How does a nanobody grip a helical surface that mixes greasy aromatic rings with long, charged arginines? The rings offer nonpolar surface to bury, while any charge buried beside them needs a polar partner. The target here is the DesA/ISL3 alpha bundle tail domain-containing protein from Paraburkholderia hospita. Every structure and binding verdict below comes from computation, not experiment.

Target: MDEPQRRQLPQIFANSQKLRTYIELRNELAAMWERSNASREQLLVQLQDWCHRAEQSGIKALQEFAMRLRRYA

Starting nanobody: DVQLVESGGGLVQPGGSLRLSCAYSGSISSIFLMDWYRQAPGKERELVAGILMKKIFDADSTNYADSVKGRFTISRDSAKNTVYLQMNSLKPEDTAVYYCNAFILSRTDTGSYWGQGTQVTVSS

Structure prediction before any mutation:
Amino acid sequence: MDEPQRRQLPQIFANSQKLRTYIELRNELAAMWERSNASREQLLVQLQDWCHRAEQSGIKALQEFAMRLRRYA
Amino acid sequence: DVQLVESGGGLVQPGGSLRLSCAYSGSISSIFLMDWYRQAPGKERELVAGILMKKIFDADSTNYADSVKGRFTISRDSAKNTVYLQMNSLKPEDTAVYYCNAFILSRTDTGSYWGQGTQVTVSS
Repeated sequence: MDEPQRRQLPQIFANSQKLRTYIELRNELAAMWERSNASREQLLVQLQDWCHRAEQSGIKALQEFAMRLRRYA
Repeated sequence: DVQLVESGGGLVQPGGSLRLSCAYSGSISSIFLMDWYRQAPGKERELVAGILMKKIFDADSTNYADSVKGRFTISRDSAKNTVYLQMNSLKPEDTAVYYCNAFILSRTDTGSYWGQGTQVTVSS
């Protein structure tokens, strides 16, 4: 049976530390998306900080998303 | 899984307009960002416009390549699960296959999903 061609959460996360880092950063991003109390300026600072941490994470998917997200800041 | 279907391409004269549609389905809540890219023959695929799929500010957050600013507009209609690219003042340089892209982040899936593309040809 052929493997799916779609991009998926790397099934090759052999390191539970990278998986934990991914989940934490993803959940933090999702929480920022759901919050309504922060000002625009506060959200921009939070997103810049998140992008920096994603870029330093060593996780390619997060690095790519951070690069795309920076185009909106 | 996310599925993307583009439509609305065609042949148009310079100065004309087209509206592209990208219908998305599947794991919609995992989609954080949707972009339009284009690829002309012999060139690399390039970003045209993008839109954040969550309203984290008062209005939709969008961005555009410099070459299309003021001519193209990206928008979305969440009730129809569709993102649009309105292309005005079309030039021969806009001739390309246009691709919709969704970037997802979920607990079990991450990365880009691509549509199959729609051809836009701007010619006299």

Numbering runs sequentially along each chain, without an antibody scheme. Swaps are always in the binder, and each mutant is compared with the parent sequence, the best design so far.

What happens with p.Gly50Arg and p.Thr110Asp? Binder Gly50 grazes target Tyr72, and Thr110 lies against target Leu9, Tyr22 and Ala61.

Prediction: Affinity decreases sharply, and no reliable complex emerges. Crowding by arginine or burial of aspartate could be responsible.

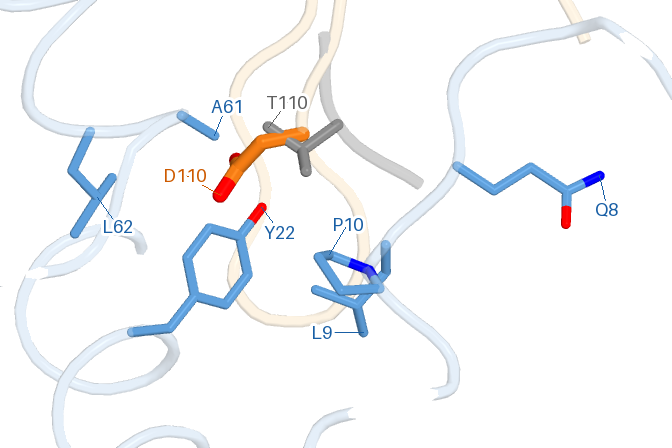
The p.Thr110Asp swap, overlaid on the parent's pose near target Leu9, Tyr22 and Ala61, with the old side chain gray, the new orange and target residues blue. Here and below, any dashes link polar atoms that lie close in one sampled model; the text follows the consensus of the predictions, so the two can differ.

How do p.Gly50Gln, p.Leu52Tyr, p.Ile56Trp and p.Ser106Phe fare together? Gly50 skims target Tyr72, Leu52 meets Leu69 and Tyr72, Ile56 touches Trp33, and Ser106's backbone hydrogen-bonds to Tyr22.

Prediction: This is expected to be a far weaker binder, with no trustworthy pose. Every swap adds bulk, so overcrowding is plausible.

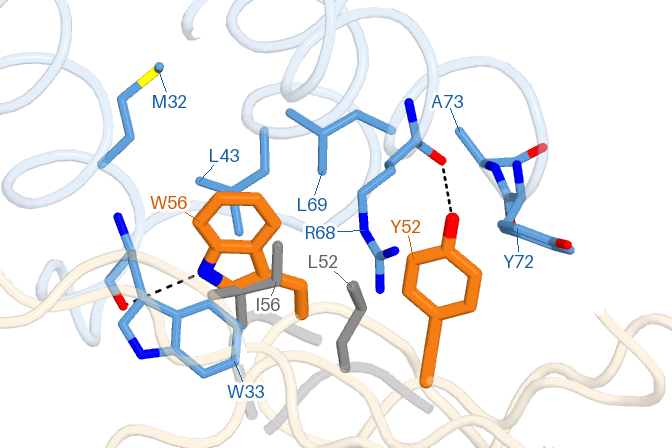
The p.Ile56Trp and p.Leu52Tyr swaps near target Trp33, Leu69 and Tyr72.

What about p.Lys54Arg with p.Ser106Ala? Lys54 rests on target Trp33, and Ser106 reaches target Tyr22 through its backbone.

Prediction: Affinity increases, and both swaps enter the parent sequence. Both contacts persist, and binder Leu105 gains target Leu62. Arginine's flat end may suit the tryptophan, while a backbone bond needs no serine hydroxyl, but neither swap is isolated.

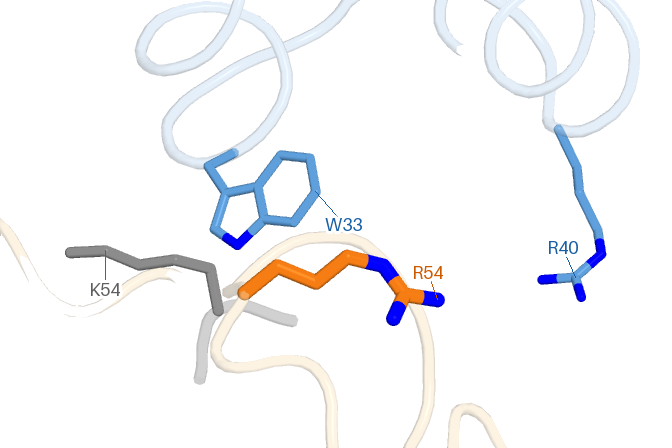
The p.Lys54Arg swap beside target Trp33 and Arg40.

What does p.Ile56Tyr do? In this parent, Ile56 only brushes target Trp33 and Leu43.

Prediction: The mutant is expected to be a stronger binder and becomes the parent sequence. Tyr56 lies against target Glu34, Arg35 and Ser36, where a helix gives way to a loop. A long, polar-tipped ring probably suits this polar edge.

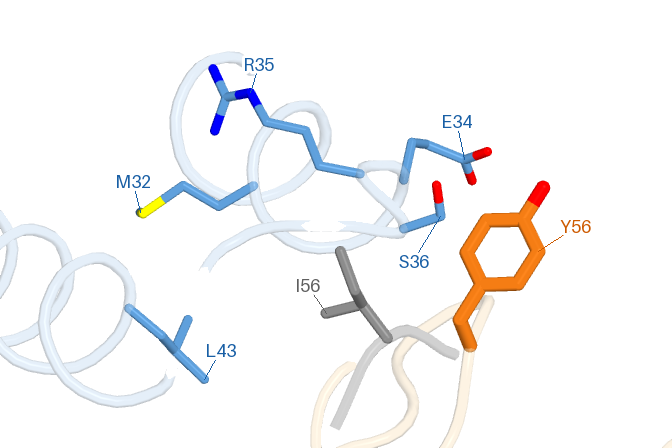
The p.Ile56Tyr swap near target Glu34, Arg35 and Ser36.

How does the interface respond to p.Phe32Ile, p.Arg54Lys, p.Phe103Tyr and p.Ala106Ser? In CDR1, Phe32 contacts target Leu29, Ala30, Trp33 and Phe65. Arg54 meets target Trp33, Leu43 and Arg35; Phe103 covers Glu64, Phe65 and Arg68; Ala106 bonds to Tyr22.

Prediction: Affinity decreases steeply. The pose moves, Ile32 misses target Leu29 and Ala30, and binder Asp35 loses its salt bridge to target Arg68. Tyr103's new hydrogen bond to that arginine evidently cannot compensate.

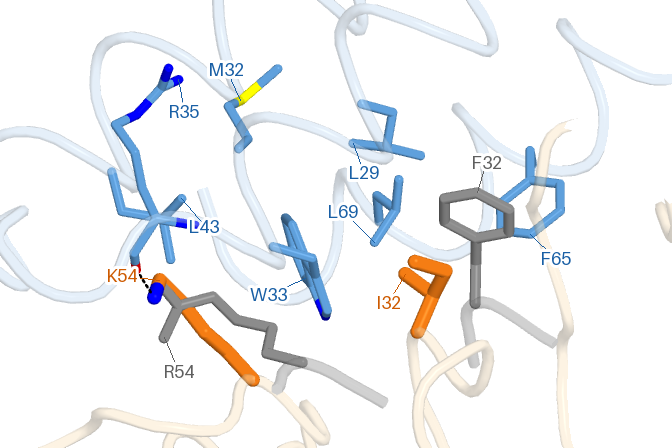
The p.Phe32Ile and p.Arg54Lys swaps near target Leu29, Trp33, Arg35 and Phe65.

What follows from p.Leu33Trp alone? Binder Leu33 sits against target Phe65, Arg68 and Tyr72.

Prediction: A much weaker binder is expected, and the model finds no dependable arrangement. The indole may be too large among its present neighbours.

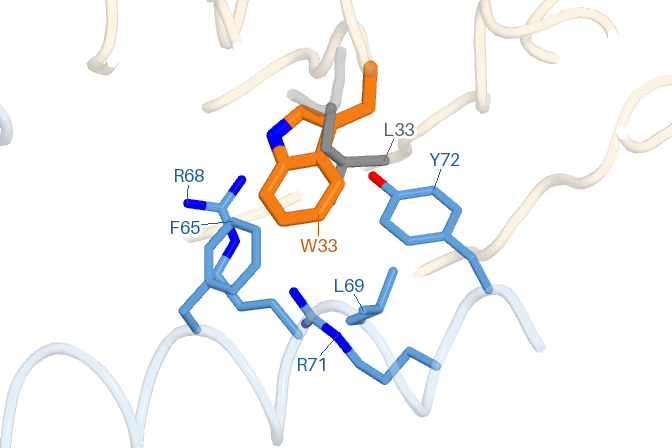
The p.Leu33Trp swap beside target Phe65, Arg68 and Tyr72.

And p.Phe32Ile by itself? Phe32 spans target Leu29, Ala30, Trp33 and Phe65, with a backbone hydrogen bond to Trp33.

Prediction: Affinity decreases greatly. Ile32 still touches target Trp33 and Phe65 but loses the rest, and binder Lys55 loses its backbone bond to target Trp33. A short, branched side chain apparently cannot replace the ring, which could also explain the earlier mutant carrying this swap.

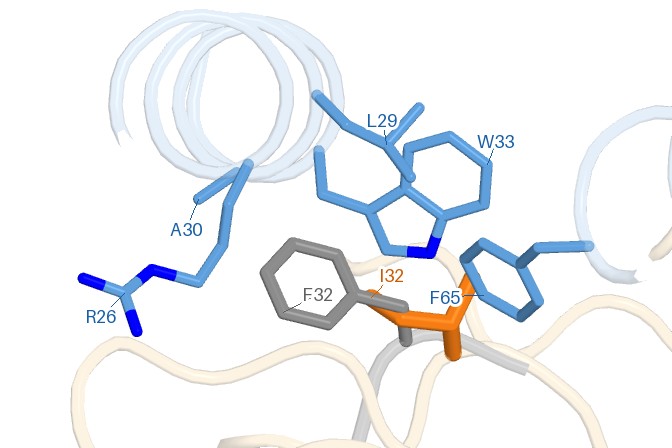
The p.Phe32Ile swap among target Leu29, Ala30, Trp33 and Phe65.

What if p.Leu33Trp comes with p.Asp35Glu, p.Phe103Asn and p.Ser112Thr? Leu33 and Phe103 both contact target Phe65 and Arg68. Asp35 pairs with target Arg68 and Arg71, and Ser112 hydrogen-bonds to Arg68.

Prediction: Affinity increases, and all four swaps are carried forward. Binder Trp33 covers target Phe65, Arg68, Leu69 and Tyr72. Glu35 pairs with target Arg71 and hydrogen-bonds to Tyr72, while Asn103 and Thr112 bond to Arg68. Shrinking residue 103 may make room for the tryptophan that fares badly alone, although no mutant tests just that pair.

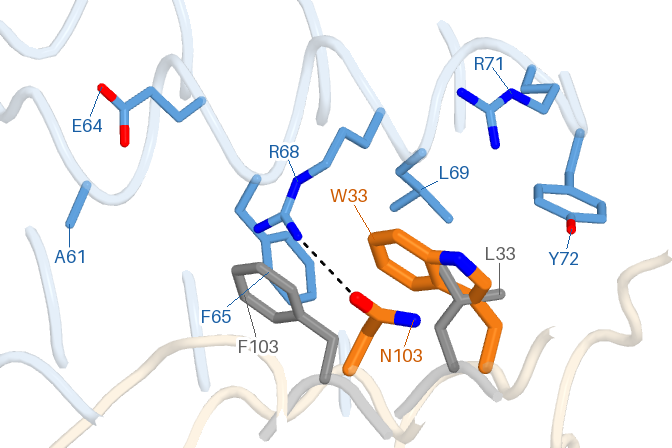
The p.Leu33Trp and p.Phe103Asn swaps around target Phe65, Arg68, Leu69 and Tyr72.

Where do p.Leu52Phe, p.Leu105Phe, p.Thr110Glu and p.Tyr113Phe lead? Leu52 touches target Trp33 and Tyr72. In CDR3, Leu105 nestles among target Tyr22, Arg26, Trp50, Leu62 and Phe65; Thr110 makes glancing contact, and Tyr113 nothing steady.

Prediction: This mutant is expected to bind far more weakly. Glu110 hydrogen-bonds to target Tyr22, but Phe105 loses Tyr22 and Leu62, and binder Phe32 slips off target Ala30 and Phe65. The added rings may force the accompanying change in pose.

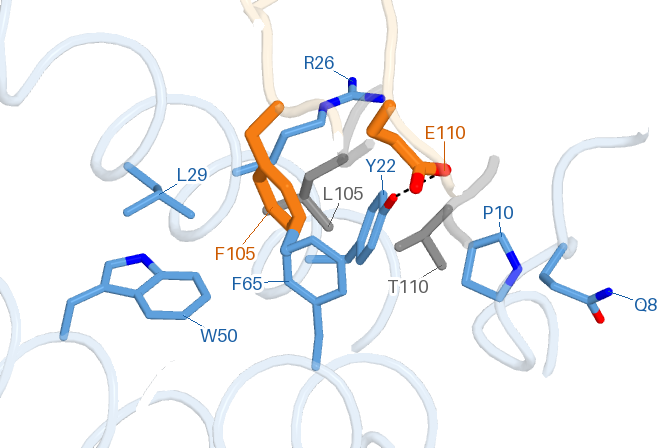
The p.Leu105Phe and p.Thr110Glu swaps near target Tyr22, Arg26, Trp50 and Phe65.

What is the effect of p.Phe32Leu? Phe32 again lies across target Leu29, Ala30, Trp33 and Phe65.

Prediction: Affinity decreases, so the parent sequence stands. Leu32 keeps target Leu29, Trp33 and Phe65 but misses Ala30. Leucine seems to imitate the ring better than isoleucine does, though incompletely.

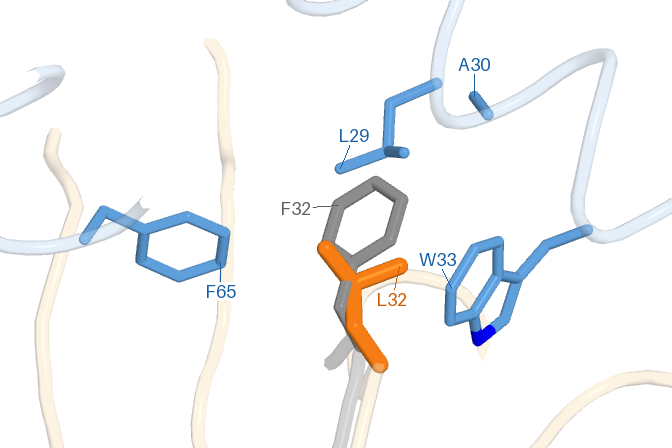
The p.Phe32Leu swap among target Leu29, Ala30, Trp33 and Phe65.

How does p.Leu52Val compare? Leu52, in CDR2, contacts target Trp33 and Tyr72.

Prediction: Affinity is essentially unchanged, and the parent stays. Val52 reaches both rings, suggesting that a smaller aliphatic group suffices.

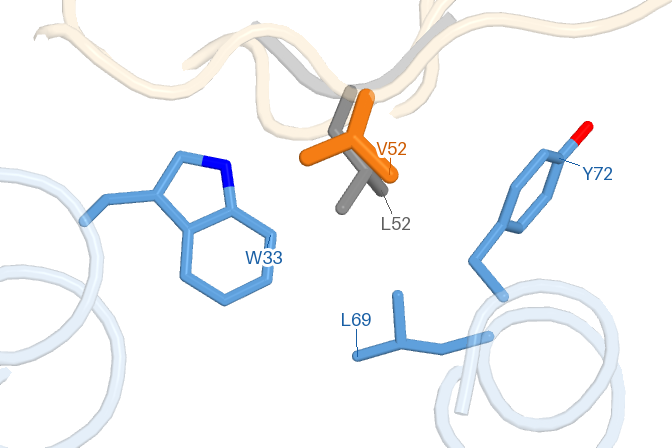
The p.Leu52Val swap near target Trp33 and Tyr72.

What comes of p.Met53Val, p.Lys55Ile, p.Ile104Phe and p.Arg107Phe? Met53 grazes target Trp33, and Ile104 grazes Phe65. Lys55 bonds to target Trp33's backbone and pairs with Glu34, while Arg107 touches Ile23.

Prediction: A comparable binder is expected, and no swap is kept. Val53's backbone bonds to target Trp33, Ile55 trades the salt bridge for contact with Trp33 and Leu43, and both phenylalanines stay peripheral. Gains and losses may cancel.

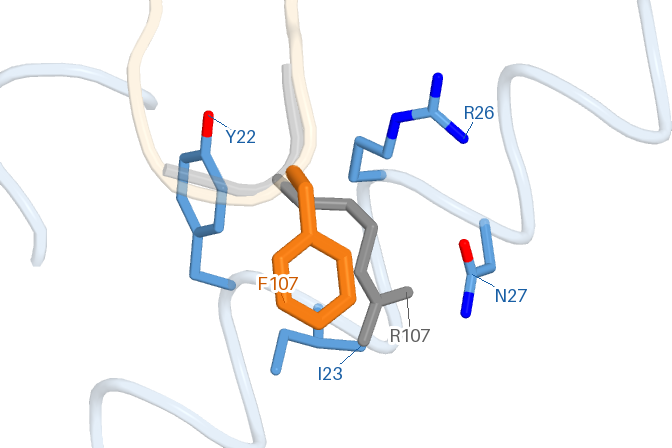
The p.Arg107Phe swap near target Tyr22, Ile23 and Arg26.

What results from p.Phe32Trp, p.Met34Trp, p.Arg54Tyr and p.Thr110Ile? Phe32 occupies its patch by target Trp33, and Arg54 hydrogen-bonds to target Arg35's backbone. Met34 and Thr110 make only light contact.

Prediction: Affinity decreases heavily. In a displaced pose, Trp32 misses target Ala30 and Phe65, Tyr54 lacks the hydrogen bond, and Ile110 meets target Arg26, Trp50 and Phe65 while binder Leu105 loses Tyr22. Excess bulk is a likely cause, but no single swap can be blamed.

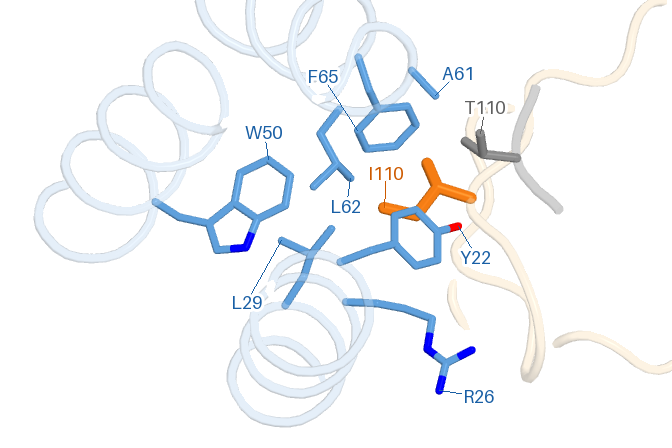
The p.Thr110Ile swap near target Tyr22, Arg26, Trp50 and Phe65.

What changes with p.Thr112Tyr? Thr112 hydrogen-bonds to target Arg68.

Prediction: Affinity holds about level, and the parent remains. Tyr112 leans on target Arg68 and hydrogen-bonds to Arg7 instead, apparently an even exchange.

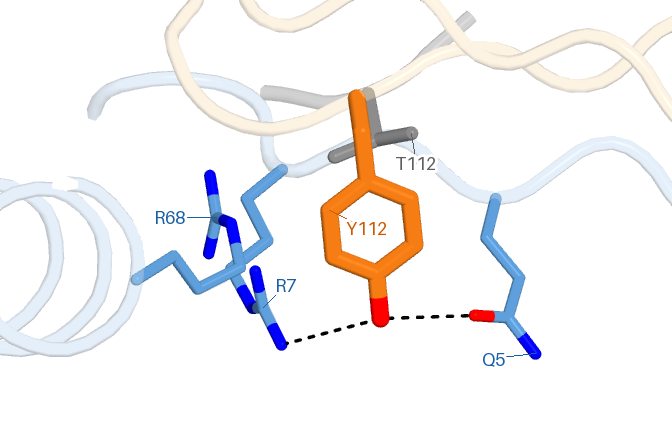
The p.Thr112Tyr swap beside target Arg7 and Arg68.

How does p.Asp109Ser fare? Asp109 hydrogen-bonds through its backbone to target Tyr22.

Prediction: The mutant is expected to bind about as well and is not adopted. Ser109 makes the same bond, so the charge seems dispensable.

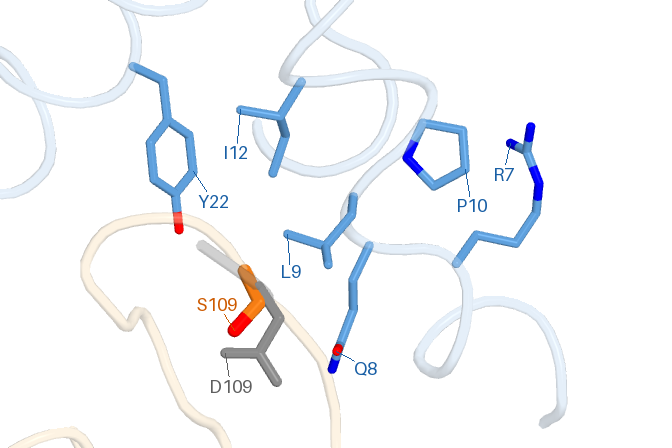
The p.Asp109Ser swap near target Gln8, Leu9 and Tyr22.

What happens with p.Phe32Ile, p.Leu52Arg, p.Tyr56Phe and p.Arg107Ser? Phe32 and Leu52 both adjoin target Trp33, Tyr56 lines target Glu34 to Ser36, and Arg107 touches Ile23.

Prediction: Affinity decreases drastically. The binder repositions, Ile32 retains only target Trp33, and Phe56 leaves the loop for target Met32, Trp33 and Leu47. Arg52 bonds to target Tyr72's backbone and Ser107's backbone to Arg26, but losing Phe32 may alone explain the result.

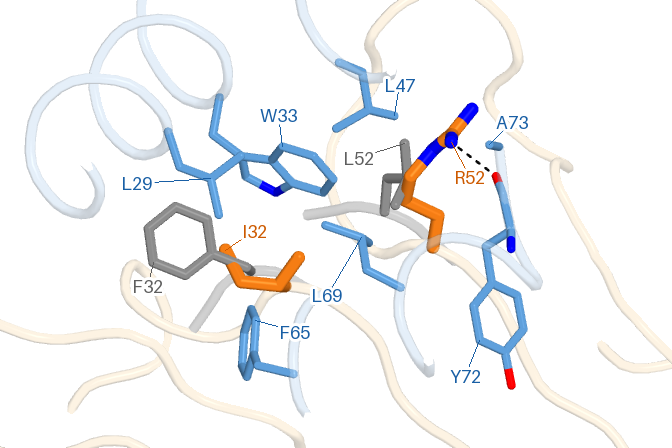
The p.Phe32Ile and p.Leu52Arg swaps near target Trp33, Phe65 and Tyr72.

The best design carries p.Leu33Trp, p.Asp35Glu, p.Lys54Arg, p.Ile56Tyr, p.Phe103Asn, p.Ser106Ala and p.Ser112Thr. It is expected to be a far stronger binder than the start, with a confidently modelled interface.

Final nanobody: DVQLVESGGGLVQPGGSLRLSCAYSGSISSIFWMEWYRQAPGKERELVAGILMRKYFDADSTNYADSVKGRFTISRDSAKNTVYLQMNSLKPEDTAVYYCNANILARTDTGTYWGQGTQVTVSS

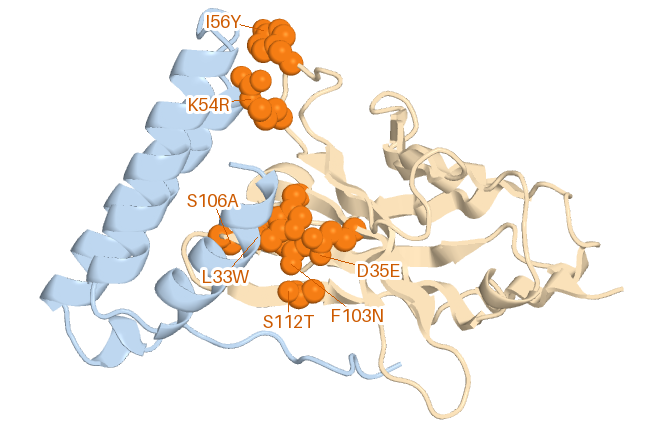
The whole final complex, with the target pale blue, the binder pale orange and side chains that differ from the start as orange spheres.

For this target, the predictions favor a closely fitted nonpolar core with polar partners around it. Binder position 32 wants phenylalanine against target Leu29, Ala30, Trp33 and Phe65. Leu105 fills the patch by target Tyr22, Trp50 and Leu62, and leucine or valine serves at 52. Binder Trp33 is favored only in company, here with Glu35 facing target Arg71 and Tyr72, and the small, polar Asn103 and Thr112 facing Arg68. Tyr56 suits the edge at target Glu34 to Ser36, with Arg54 alongside, while positions 109 and 112 tolerate some change.

The predictions argue against replacing Phe32 or enlarging residue 33 alone. Combinations that enlarge Gly50, put a ring at 52 or add charge at 110 also fare badly, though those swaps are never tested singly.